# Designing a minibinder for the NAC domain of Arabidopsis NAC protein 19

The target was the NAC domain of NAC domain-containing protein 19 from Arabidopsis thaliana.

Target sequence: LPPGFRFYPTDEELMVQYLCRKAAGYDFSLQLIAEIDLYKFDPWVLPNKALFGEKEWYFFSPRDRKYPNGSRPNRVAGSGYWKATGTDKIISTEGQRVGIKKALVFYIGKAPKGTKTNWIMHEYRLIEPSRRNGSTKLDDWVLCRIYKK

Starting binder sequence: SPDRKLLRLIEQRVRLPDGSERIVRITVTEERLEDGNIVIKAKLVISDLSGNILFFLPLQDDRDDQLRAIRYLIQIAKKFLRLNYGVDVEIKI

A model of the two together, with the target as the first chain:
């Protein structure tokens, strides 16, 4: 993105136009959101791995194989962990529930005694698909928006 | 919707080499966010004739310059069409 432009989707747009399309296997030559296993990195190195962004950065990351519904309360990454905060938000389109948004805060150190940072993640994941009627892989994607307060 | 007001619209059909068509739609809207703030967004949507969305890019320009945003989205639309379908098109404001 050139200077002065912001990628500015709503939660519904992120879920429907980006995450649903990624899950459906769309393969178009002009990608906007990088793929990364973000739990291998401290959050302050993530800005350099994004395709764009100055104050917020977007990634597709593999779903956790052990906690595919995002239920793990503390998620180790780099020198610390992400801890869920607040209540999950259901995202709907045209009256239909399509996914869940989760907010997390990064802490440096080991849970539960880590030091809270100003790094925020919003994780978007699809409500579990009807797996028996489809060919969805176990390691689906989540969409993550990351920023520093 | 009551939280969205259309300010500008550019829409153009593009014929591909196989005879099928795509619709390039660029809009500038005024939108109310969940926190009550009002923003001006410029959006590019590329779709087929059945309404399936093939590309979507929602931008905000920090200068609130609608023509600059539209010109950039035209550049992106032309790039998408060239990369995916091998066509070069003019998109008129």

Every structure and binding outcome described here was predicted by computer, not measured.

## 1. L33→D

L33, on the binder's second strand, rested against target Y8. Replacing it with aspartate increased predicted affinity, and this mutant became the incumbent, the design on which further substitutions were made.

D33 only grazed Y8, so better packing there did not explain the gain. A negative charge may have suited the surroundings, since target K89 lay near the neighbouring binder residue E34, though so did the acidic target D11.

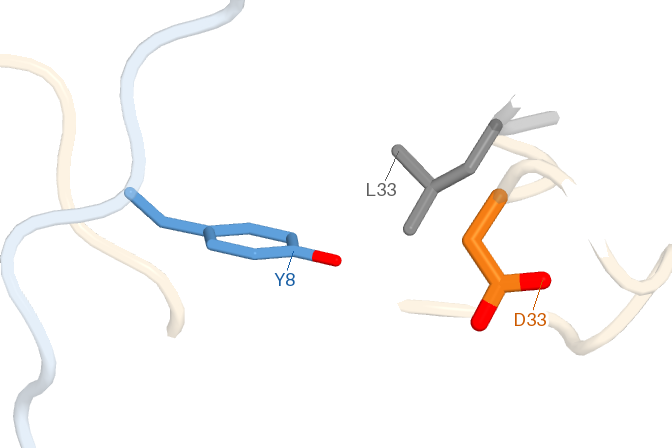
L33→D beside target Y8, with the old side chain in gray, the new one in orange and the target in blue. Only one of the repeated predictions is pictured each time, with dashes for its possible hydrogen bonds; the text counts only contacts that most of the models share.

## 2. K41→V + K79→L

Binder K41, on the third strand, hydrogen-bonded to the backbone of target Y8, while K79, on the binder's helix, touched target L30. The pair was expected to enhance affinity, and both substitutions were kept.

V41 lay against Y8, and L79 against L30. Nonpolar side chains probably suited these partners better than lysines, which are costly to shield from water, but neither substitution could be credited separately.

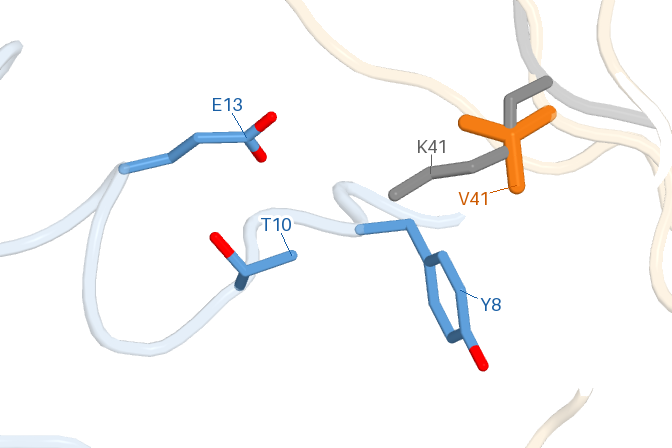
K41→V with target Y8, T10 and E13.

## 3. L59→W + R68→M

L59, on the binder's fourth strand, contacted target L1 and F5, and helix residue R68 also met that F5. Predicted affinity decreased sharply, so the incumbent stayed.

W59 reached target L1, P2, F5 and R6, and M68 still touched F5, but binder Y72 lost its contact with that ring. The bulky tryptophan may have crowded the site, although removing the arginine could also have contributed.

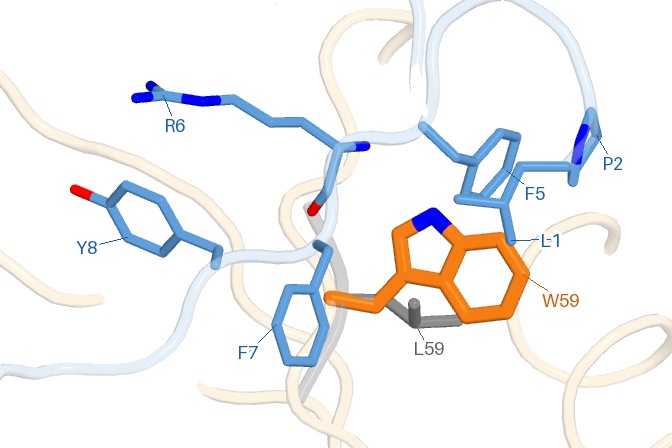
L59→W among target L1, P2, F5, R6, F7 and Y8.

## 4. I53→V + Y72→F

Binder loop residue I53 touched target Q17 and R21 and made a backbone hydrogen bond to R21. On the binder's helix, Y72 leaned on target P2 and F5. The mutant left predicted affinity about the same and was set aside.

V53 retained only Q17, whereas F72 kept both partners. Neither the R21 contacts nor the tyrosine hydroxyl appeared essential, unless their effects cancelled.

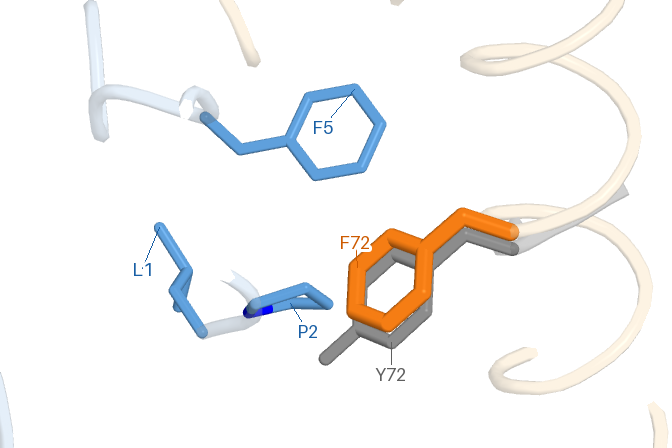
Y72→F with target L1, P2 and F5.

## 5. L54→Q + P58→V

On the binder's fourth strand, L54 made a backbone hydrogen bond to target Y26. Binder P58 nestled against target F7, Y8 and P9, with a backbone-to-backbone hydrogen bond to Y8. These substitutions were expected to reduce affinity and were dropped.

Q54 touched target F28 and bonded through its backbone to target R21. V58 preserved the Y8 bond but lost F7. Proline's compact ring may have fitted this aromatic patch better, though the polar glutamine could equally have been responsible.

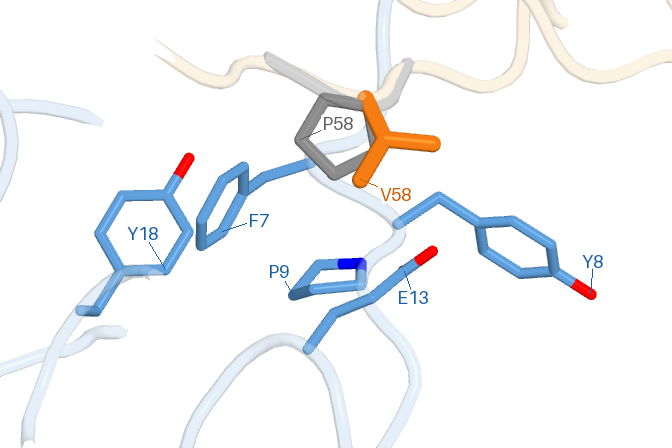
P58→V with target F7, Y8, P9, E13 and Y18.

## 6. V39→F + L79→M

V39, on the binder's third strand, touched target Y8, and binder L79 touched target L30. Predicted affinity held steady, and the incumbent remained.

F39 still met Y8, while M79 only brushed L30. Binder N52 also gained a hydrogen bond to target R132, yet the pair brought no net benefit, suggesting that valine already covered Y8 adequately.

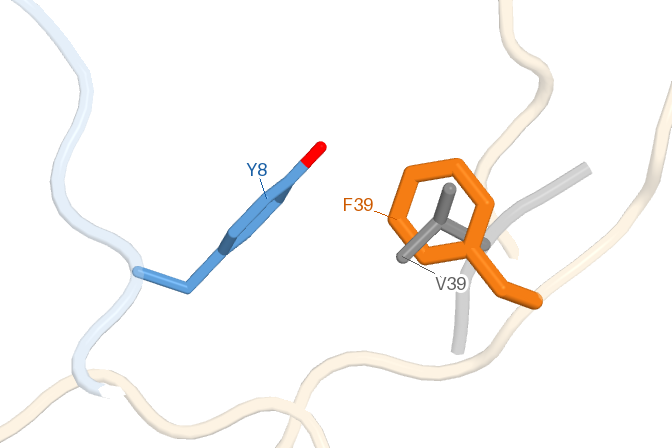
V39→F beside target Y8.

## 7. I53→V

This time binder I53, which contacted target Q17 and R21, was shortened on its own. No appreciable change in affinity was predicted, and isoleucine stayed.

V53 again kept Q17 and lost R21, including the backbone hydrogen bond. That link from the loop probably contributed little.

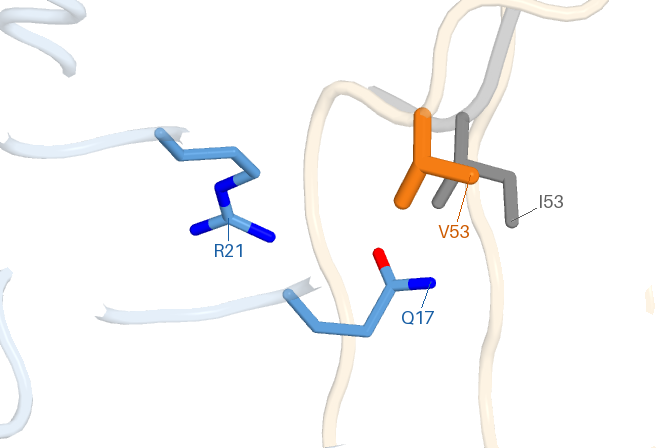
I53→V with target Q17 and R21.

## 8. I53→Q

The same binder isoleucine, lying against target Q17 and R21, was next exchanged for polar glutamine. The mutant roughly matched the incumbent in predicted affinity and was not adopted.

Q53 hydrogen-bonded to Q17 and kept the backbone bond to R21. The new bond may merely have replaced ones that both glutamines could make with water.

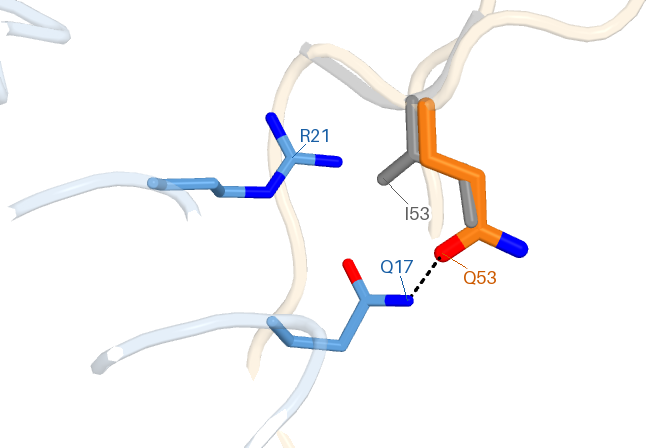
I53→Q with target Q17 and R21.

## 9. D33→K

Binder D33, in marginal contact with target Y8, had its charge reversed. Predicted affinity decreased, so aspartate was retained.

K33 made just as little contact with Y8. Together with the first mutant, this suggested a preference for negative charge at this position, perhaps through longer-range electrostatics. The direct contacts did not establish a cause.

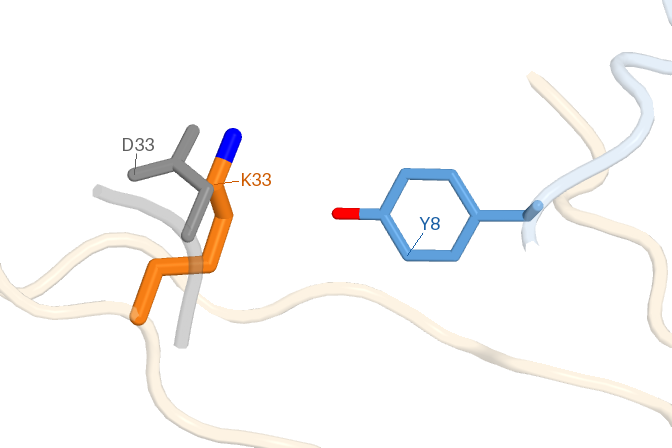
D33→K beside target Y8.

## 10. I53→W

Tryptophan replaced binder I53 next to target Q17 and R21. It was expected neither to enhance nor to reduce affinity, and the incumbent stood.

W53 lay against Q17 and maintained the backbone bond to R21. With small, polar and bulky replacements all faring alike, this loop position seemed largely indifferent to its side chain.

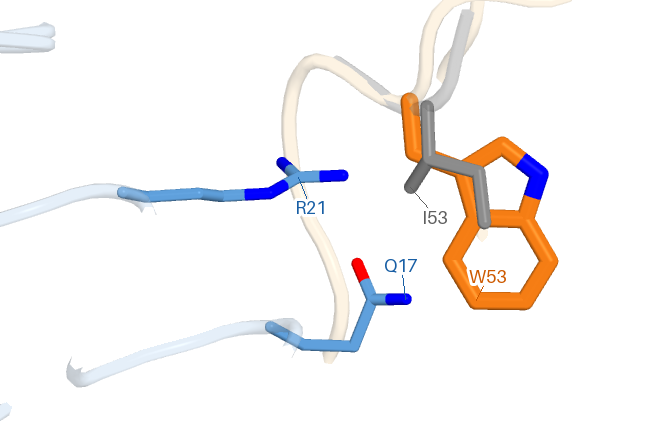
I53→W with target Q17 and R21.

## 11. F55→L

F55, on the binder's fourth strand, sat against target L30. With leucine there, predicted affinity was essentially unchanged, and the substitution was not carried forward.

L55 touched L30 as well. A nonpolar side chain apparently sufficed for this contact, with or without an aromatic ring.

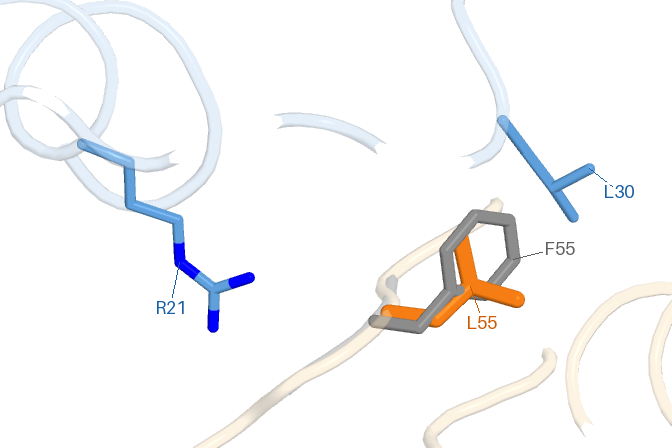
F55→L with target R21 and L30.

## 12. Y72→F

Binder Y72, which rested on target P2 and F5, now lost its hydroxyl with no accompanying substitution. Predicted affinity stayed level, leaving the incumbent in place.

F72 held both contacts and added target L1, while binder L59 lost touch with L1 and F5. The ring common to both residues was probably the useful part.

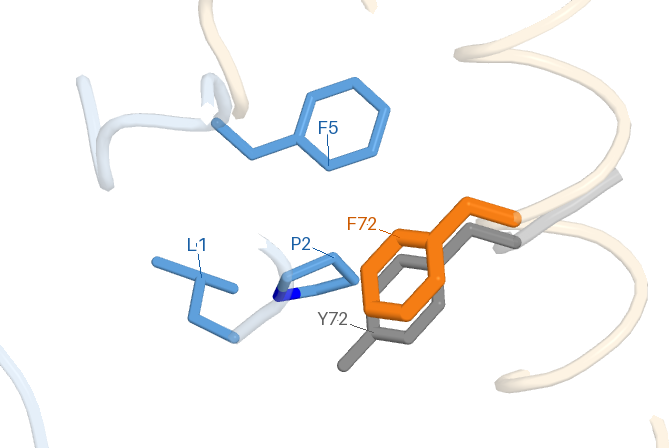
Y72→F with target L1, P2 and F5.

## 13. L57→Y

L57, in the middle of the binder's fourth strand, contacted target F7. Tyrosine made little difference to predicted affinity and was not kept.

Y57 reached target L32 as well as F7, but other contacts slipped, including that between binder L83 and target L30. The larger ring seemed to fit, with gains and losses perhaps balancing.

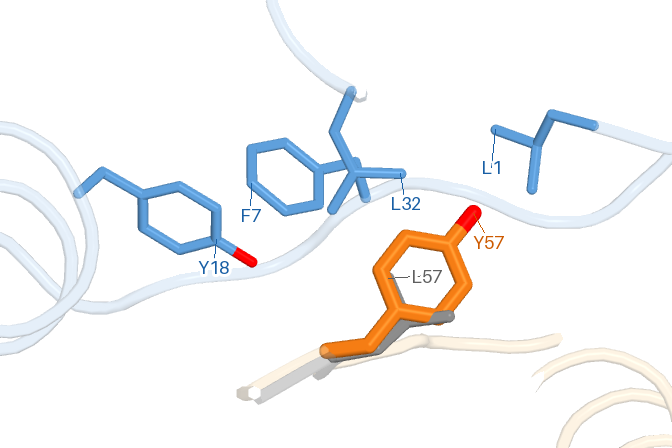
L57→Y among target L1, F7, Y18 and L32.

## 14. K43→R

K43, on the binder's third strand, formed a salt bridge with target E13. A slight increase in predicted affinity made the arginine mutant the new incumbent.

R43 preserved the bridge, and binder R4 also paired with E13. Arginine's broad, flat charged group may have engaged the glutamate more favorably, though contacts around target F28 and L30 shifted too.

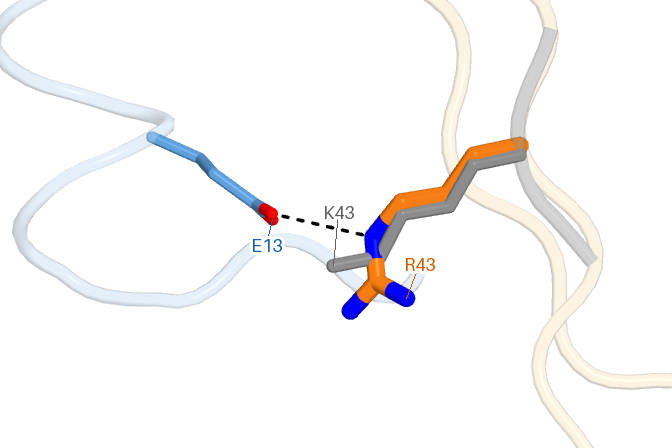
K43→R beside target E13.

## 15. L59→Y

Binder L59, still touching target L1 and F5, was changed to tyrosine. This substitution was expected to reduce affinity, and leucine stayed.

Y59 met target F5 and R6 but lost L1. Along the same binder strand, L54, F55 and F56 lost their packing against target F28, L32 and Y18, respectively. A large aromatic at position 59 may have unsettled the strand, a poor fit that could also help explain the earlier tryptophan mutant.

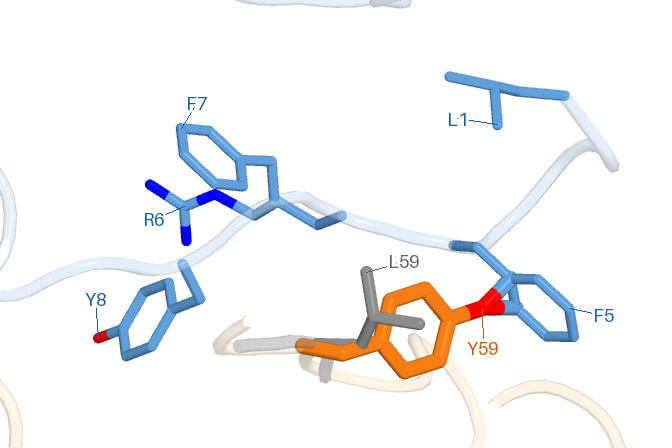
L59→Y among target L1, F5, R6, F7 and Y8.

## The best design and what the target wants

The best design was mutant 14, carrying L33→D + K41→V + K43→R + K79→L. Its predicted affinity was far higher than that of the starting binder.

Final binder sequence: SPDRKLLRLIEQRVRLPDGSERIVRITVTEERDEDGNIVIVARLVISDLSGNILFFLPLQDDRDDQLRAIRYLIQIAKLFLRLNYGVDVEIKI

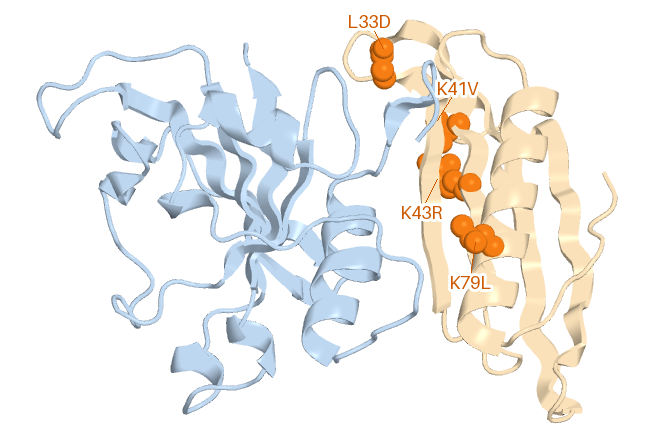
The final complex, with the target in pale blue, the binder in pale orange and side chains that differ from the start as orange spheres.

In the models, the binder's fourth strand and the adjoining loop carried the interface. The backbones of binder P58, Q60 and D62 paired with target Y8, R6 and G4, while binder residues 54 to 59 laid nonpolar side chains against target L1, F5, F7, Y18, F28, L30 and L32. The binder's helix added Y72 against target P2 and F5, and F80 against target F28 and L30. Several of these binder positions, including F56 and F80, were never varied, so their preferences remained untested.

Around that core, the predictions favored aspartate at binder position 33, nonpolar valine and leucine as a pair at 41 and 79, and, slightly, arginine over lysine at 43, opposite target E13. They also favored keeping leucine at 59, and L54 together with P58. Binder position 53 tolerated varied chemistry, 55 and 57 accepted leucine or the aromatic tested, and 72 did not need its hydroxyl.

The predictions argued against lysine at binder position 33, large aromatics at 59, and the combination L54→Q + P58→V. Reaching more of the target with a bigger side chain was not enough to increase predicted affinity.